# Recognizing a helix and strand surface with a nanobody

An acidic helix lying beside nonpolar strands posed a mixed chemical problem: a binder had to cover greasy side chains without stranding the neighbouring carboxylates away from water. This surface belonged to the Swiss Army Knife protein DSP-PTPase phosphatase domain-containing protein of Rotaria, and the binder was a 121-residue nanobody.

Target sequence: MNNYININVVHDSMPPYFSWIEDGVLAASAQPFHHSHMQYLRSHRIHLIVNIGIDTPPYSNVFKYVCFSIAEHCCPTFEQIIDFINLVSSARDHGEPILIQSIRGQGTLAIFIACYLAVRWTCSAEVAINSLIKIRPASFDNDIQKNNVKHFVTYWHKCHTQLNV

Starting nanobody: QVQLQESGGGLVQPGGSLRLSCAASGFSIRNHAMSWVRQAPGEGREWVSFILPATSSAYYADSVKGRFTIARDNVKNTLYLLMDSLKSDDTAVYYCAKDNFLSYDRYGGYWGQGTQVTVSS

Predicted structure:
């Protein structure tokens, strides 16, 4: 193998469907599956991955993983969404960005992100959903997922008019 | 101000058990991810466990999985580490930490003073 095709040439490969949601804080992708994806994430100081669905990604001993196990065709619990928001807030406070991923990088993953955006920017579920779609056009599979965002935001406003930290 | 006070360390024989405590003040642990980290003599800090506040989901390093249990009491504002089947490799100073599950930098985060655990035959 010659030097032109060695590991240094391929270490900048983005994971599939990779986007920064909030620069230097939160990124999203479909499941990384290649060594070069892991190098890309590490070079951007990502050391923690939030995995939606699958408990043991292929490179589990390279990264610290938080796994939210969600049954097929189910939505996340409000507790799971709250824990995600707290993880992203900690990432921002420490300057250590995190990645949220799932097999497709769409669907249930988008519920988590939109809820975070609504809380982060103190905006309506609709504004958060539309903002996410501009970044990631194929984020939601159906209106049930969008309604789950609306239900969480309503719950958040009624129970958490100010952040308790 | 945030303060964390670890206790419950000591000398124990291999196979023994200990319960570490971390009393927190200046914040409510119910709203924060809480961690245990350890440092053996001559080594860097090693992440041991953390617990998420809303789900109470717990995560463990492979080296302690199945032997250690992280727990908390939100009323007493206290974090626990229940350690069973202790090995000589578990000898270390154990620290609890607030929100510092991403970095083990000596200059960052909120850490307690630590409690010594010594496992010797």
């Amino acid at each position: 193998m010659n030097n032109y095709i060695n590991i240094n040439v391929v270490h900048d490969s983005m994971p599939p469907y990779f986007s920064w949601i909030e620069d230097g804080v939160l990124a999203a992708s479909a499941q990384p599956f290649h060594h070069s994806h892991m190098q890309y994430l590490r070079s951007h100081r990502i050391h923690l991955i939030v995995n939606i669905g699958i408990d043991t990604p292929p490179y589990s001993n390279v990264f610290k993983y938080v796994c939210f196990s969600i049954a097929e065709h189910c939505c996340p619990t409000f507790e799971q969404i709250i824990d995600f928001i707290n993880l992203v807030s900690s990432a921002r406070d420490h300057g250590e960005p995190i990645l949220i991923q799932s097999i497709r990088g769409q669907g249930t993953l988008a519920i988590f992100i939109a809820c975070y955006l609504a809380v982060r920017w103190t905006c309506s579920a609709e504004v958060a959903i539309n903002s996410l779609i501009k970044i990631r056009p194929a984020s939601f599979d159906n209106d049930i997922q969008k309604n789950n965002v609306k239900h969480f935001v309503t719950y958040w406003h009624k129970c958490h008019t100010q952040l308790n930290v | 101000q945030v303060q964390l006070q670890e206790s419950g360390g000591g000398l124990v024989q291999p196979g023994g058990s200990l319960r570490l405590s971390c009393a927190a003040s200046g914040f409510s642990i119910r709203n924060h991810a809480m961690s245990w980290v350890r440092q053996a003599p001559g080594e860097g800090r090693e992440w041991v466990s953390f617990i998420l506040p809303a789900t109470s989901s717990a995560y463990y390093a492979d080296s302690v999985k199945g032997r250690f249990t992280i727990a908390r009491d939100n009323v007493k504002n206290t974090l626990y580490l229940l350690m069973d089947s202790l090995k000589s490799d578990d000898t270390a100073v154990y620290y609890c930490a607030k929100d510092n599950f991403l970095s083990y930098d000596r200059y960052g985060g909120y850490w307690g003073q630590g409690t010594q655990v010594t496992v010797s035959s």

All structures and effects on binding described here were predicted by computer, not measured in a laboratory. Numbering is sequential along each chain and follows no antibody scheme. Each mutant was made from, and compared with, the template, meaning the best design up to that point.

## The helix face and adjoining strands

The A33->I mutant's predicted engagement with the target intensified. In CDR1, alanine had made no steady contact, whereas isoleucine reached N86 and L87 of the target helix. The larger nonpolar side chain probably filled vacant space, and it joined the template.

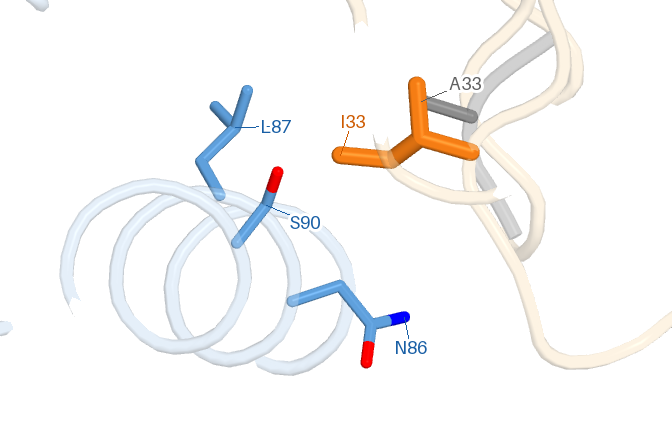
A33->I beside target N86, L87 and S90, with the old side chain gray, the new one orange and target residues blue. Throughout, dashed lines are the polar contacts of just the one model drawn; the text follows the consensus of the predictions, so the two can differ.

When evaluated, T55->N was predicted to bind far more weakly than the template. This CDR2 threonine had rested against target E79, Q80 and D83, hydrogen bonding to D83 through both backbone and side chain. With asparagine, no reliable complex emerged, suggesting that polarity alone did not satisfy this acidic patch.

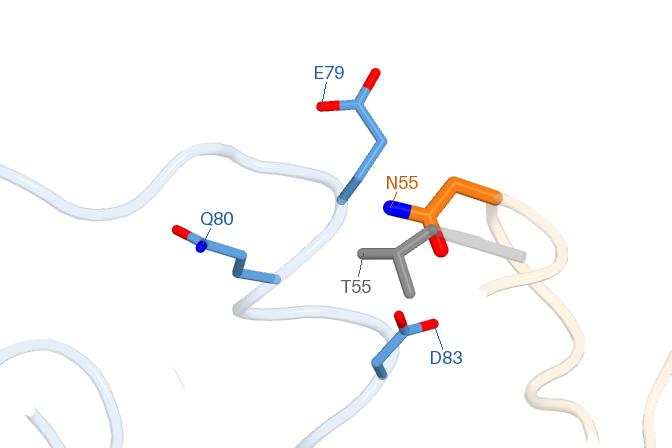
T55->N with target E79, Q80 and D83.

In mutant F101->V, computed binding was enhanced. The CDR3 phenylalanine had touched target L48, L87 and S90. Valine kept both leucine contacts and the backbone hydrogen bond to target K64. No added contact explained the gain, though the smaller side chain may have fitted more easily. V101 was carried forward.

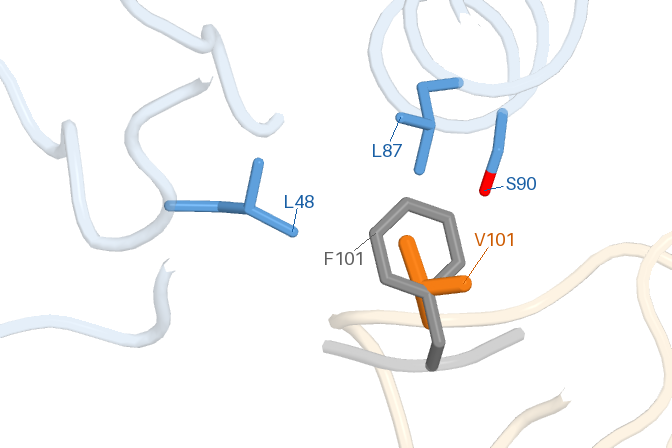
F101->V with target L48, L87 and S90.

## CDR2 along the helix

By the model's reckoning, A54->G + N100->A was a far weaker binder than the template. Binder A54 had lain against target E79 and I82, its backbone bonded to D83, while N100 in CDR3 had touched target H94. The mutant could not be placed with confidence. Both substitutions removed packing atoms, and glycine may have loosened the loop, but their effects were inseparable.

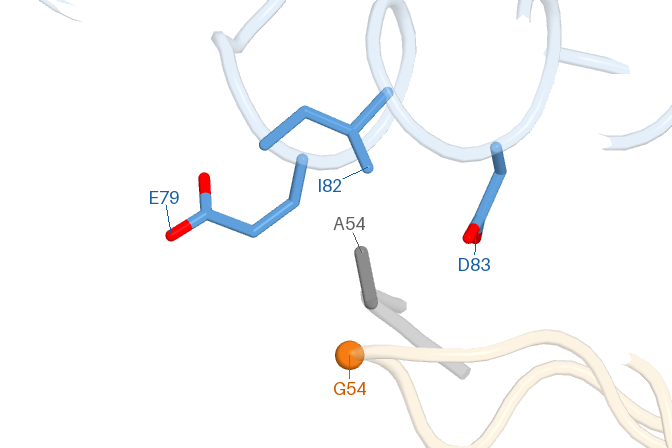
A54->G with target E79, I82 and D83, the mutant laid onto the template's pose.

For G26->S + L52->D, predicted engagement faded sharply. G26 in CDR1 had no lasting contact, but L52 in CDR2 had nestled against target F68, D83 and L87. No dependable pose remained. A carboxylate among nonpolar groups and beside another acid seemed the likelier cause, although it was not tested alone.

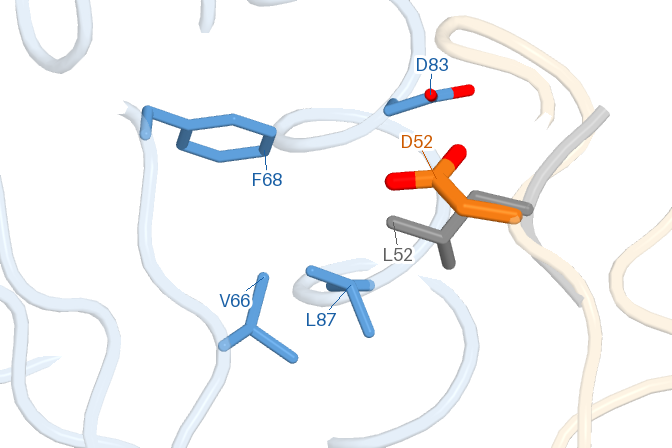
L52->D with target V66, F68, D83 and L87, the mutant laid onto the template's pose.

Evaluation of P53->L + S103->N predicted much weaker binding. Binder P53 had only grazed target D83 and N86; leucine made a backbone hydrogen bond to D83 and leaned on N86. In CDR3, N103 reached target H94 and E96, where the template's serine had no steady partner. Despite these additions, binder T55 lost its packing against D83, perhaps because CDR2 changed shape without proline.

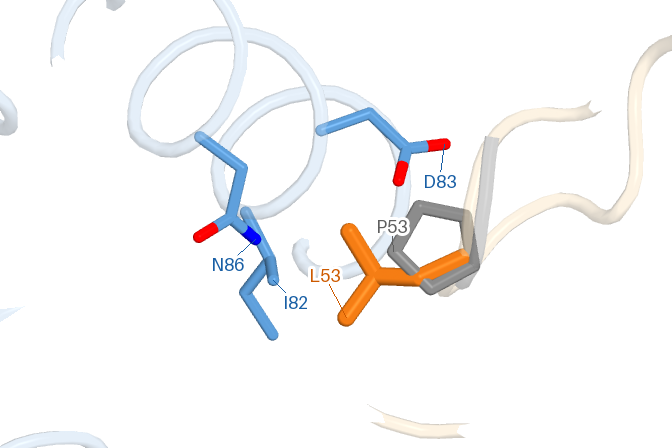
P53->L with target I82, D83 and N86.

In mutant N31->L + P53->N, modelled binding was greatly diminished. Position 31 in CDR1 merely brushed target N86 before and after. Binder N53 replaced proline's glancing contacts with hydrogen bonds to N86 and, through its backbone, D83, while binder L102 gained contact with target A91. These contacts did not explain the loss.

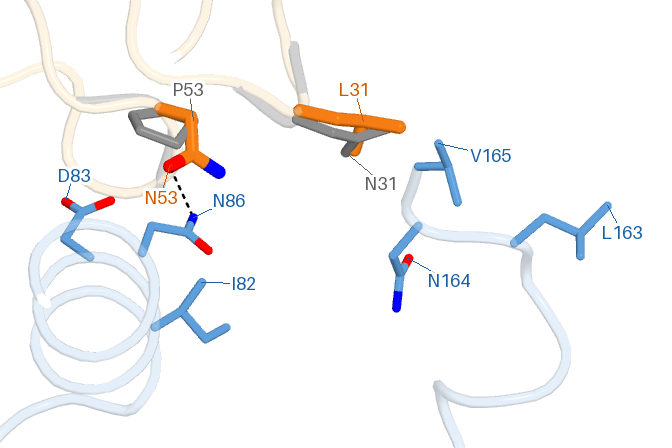
P53->N and N31->L with target I82, D83, N86, L163, N164 and V165.

## The strand edge and the acidic patch

The model judged F27->I + F50->D a much weaker binder than the template. F27 in CDR1 had made no stable contact, whereas F50 in CDR2 had covered K64 and V66 on the target strand. The mutant found no convincing placement. Aspartate probably could not replace that aromatic surface, even near a lysine, though the CDR1 substitution may also have contributed.

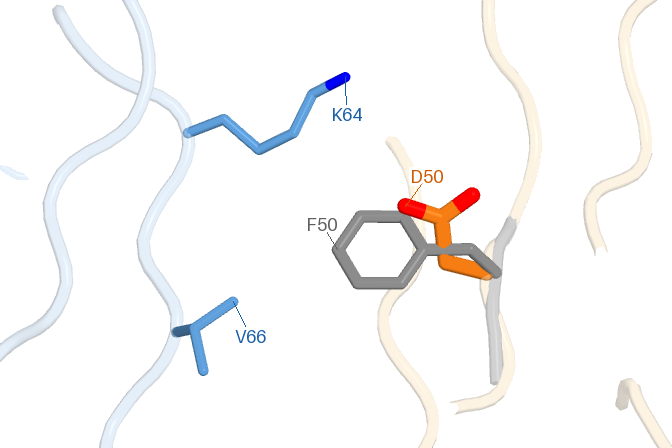
F50->D with target K64 and V66, the mutant laid onto the template's pose.

The expected engagement of A54->N + V101->E fell steeply. Binder N54 lost alanine's hold on target E79, I82 and D83. Binder E101 abandoned valine's partners, target L48, L87 and K64, and only skimmed E126 and N130 in a different pose. Crowding at position 54, charge against the leucines, or both may have displaced the nanobody.

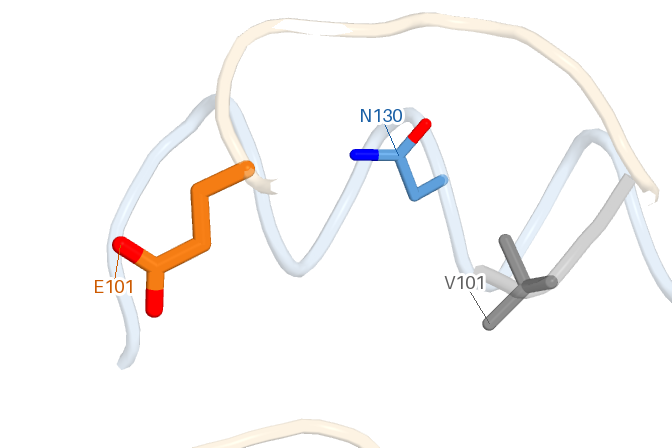
V101->E with target N130, the template laid onto the new pose.

On evaluation, T55->S was predicted to bind more weakly than the template. Serine preserved the backbone and side-chain hydrogen bonds to target D83 but lost the packing against E79, Q80 and D83. A new contact between binder L102 and target K64 did not compensate. Threonine's methyl group therefore appeared to matter alongside its hydroxyl.

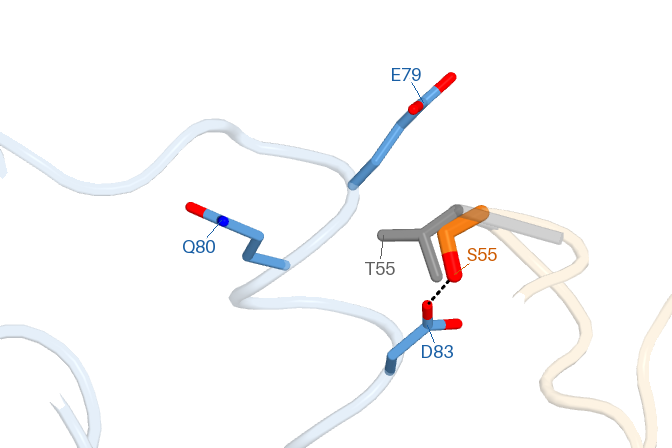
T55->S with target E79, Q80 and D83.

In mutant T55->D + Y104->H, computed binding was severely reduced. Y104 in CDR3 had no steady partner, while binder T55 had sat against target E79, Q80 and D83. No trustworthy complex resulted. Repulsion between aspartate and the target's acids was plausible, though an effect of the histidine could not be excluded.

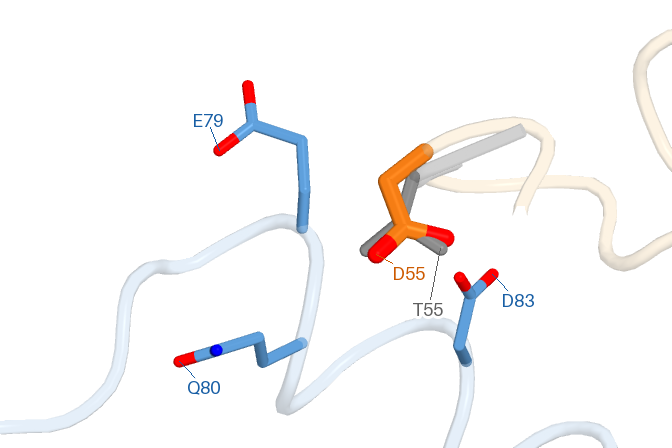
T55->D with target E79, Q80 and D83, the mutant laid onto the template's pose.

## The CDR3 rim and the CDR2 turn

By the model's reckoning, L102->F + D105->S was a stronger binder than the template. In CDR3, L102 had touched only target E96, whereas phenylalanine also covered A91 and H94. Binder S105 packed against and hydrogen bonded to H94, where aspartate had made no steady contact. Binder Y107 also met H94, and binder R106 reached target G95, though close to the like charge of target R45. A broader side chain and the removal of an acid may both have suited this rim, and the substitutions were carried forward together.

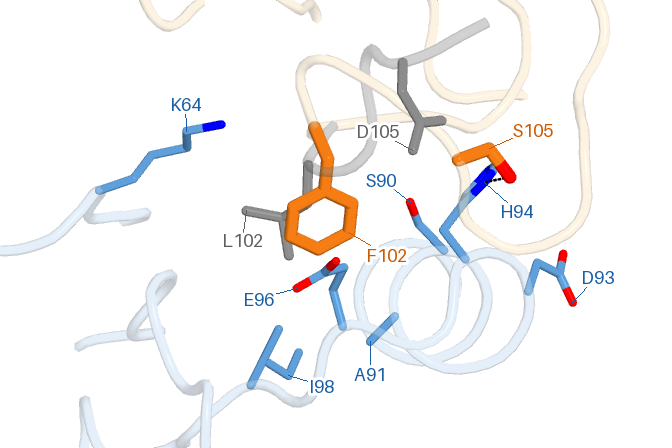
L102->F and D105->S with target K64, S90, A91, D93, H94, E96 and I98.

The T55->K mutant's predicted engagement dropped greatly. Lysine kept contact with target E79 and the backbone bond to D83, but lost threonine's side-chain bond and its packing against Q80 and D83. Binder L52 also left target F68, and binder Y59 and Y104 lost hydrogen bonds to the target's C67 backbone and E96, respectively. Complementary charge apparently could not replace a compact fit.

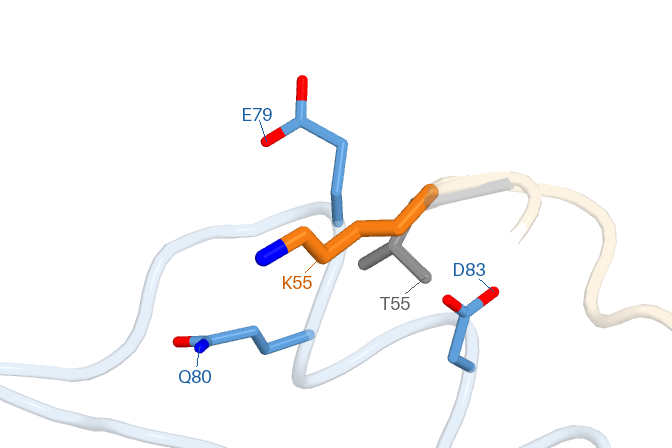
T55->K with target E79, Q80 and D83.

When evaluated, P53->K was expected to bind far more weakly than the template. Lysine traded proline's light touch on target D83 and N86 for a backbone bond to D83, and binder V101 regained contact with target L87. The contacts gave no clear reason for the loss, but this single substitution suggested that proline's ring shaped CDR2.

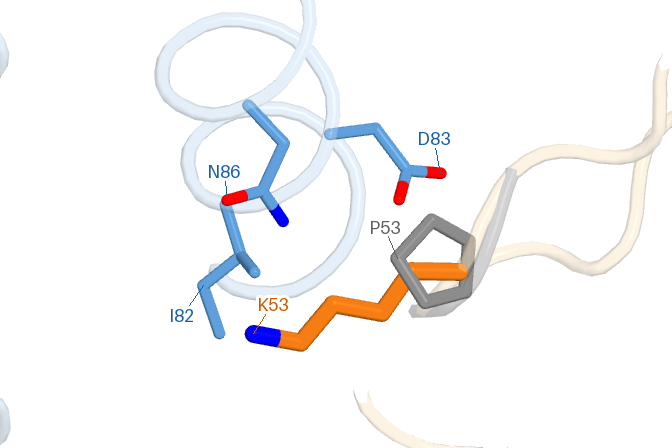
P53->K with target I82, D83 and N86.

In mutant R106->E, modelled binding was roughly preserved. The CDR3 arginine had touched target R45 and G95 and formed a salt bridge with E96; glutamate made no steady contact. Binder Y104 lost its bond to E96, and binder S105 and Y107 their packing against target H94 and G95, respectively. Relief of repulsion from R45 may have offset these losses. The template kept arginine.

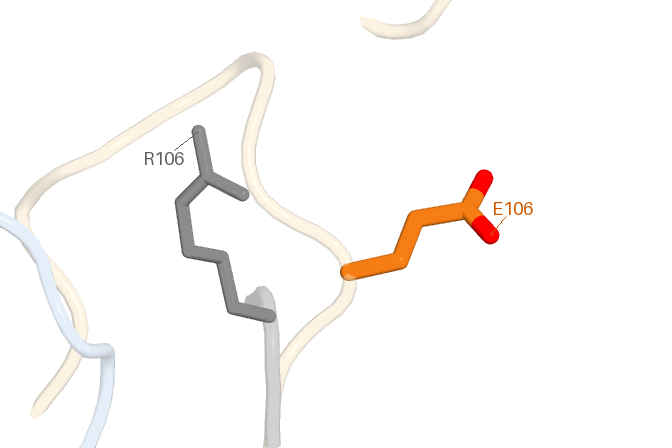
R106->E, the template laid onto the new pose, with no target residue near enough to draw.

## The whole interface

The best design combined A33->I + F101->V + L102->F + D105->S. Its predicted binding was far better than the starting nanobody's, and its interface was modelled with confidence.

Final sequence: QVQLQESGGGLVQPGGSLRLSCAASGFSIRNHIMSWVRQAPGEGREWVSFILPATSSAYYADSVKGRFTIARDNVKNTLYLLMDSLKSDDTAVYYCAKDNVFSYSRYGGYWGQGTQVTVSS

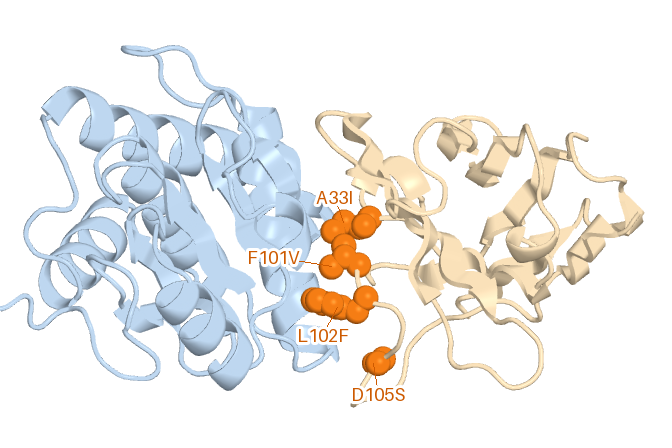
The final complex, with the target pale blue, the binder pale orange and side chains differing from the start as orange spheres.

Along the target helix, the predictions favored a closely fitted CDR2: nonpolar L52 against target F68 and L87, proline at 53, a small alanine at 54, and threonine at 55 to supply both packing and hydrogen bonds to target D83. Branched nonpolar side chains suited binder position 33, beside target N86 and L87, and position 101, beside target L48. The binder's aromatic W47, F50 and Y59 covered the target strand from K64 to C67. Around target H94 and E96, the favored pair was an aromatic residue at binder position 102 with a small hydroxyl-bearing one at 105, while 106 tolerated either charge.

The predictions disfavored replacing binder P53 or T55, even when the replacement offered a new hydrogen bond or an attractive charge. They also argued against acids at binder positions 50, 52, 55 and 101, and against shrinking or enlarging A54, although that evidence came only from paired substitutions.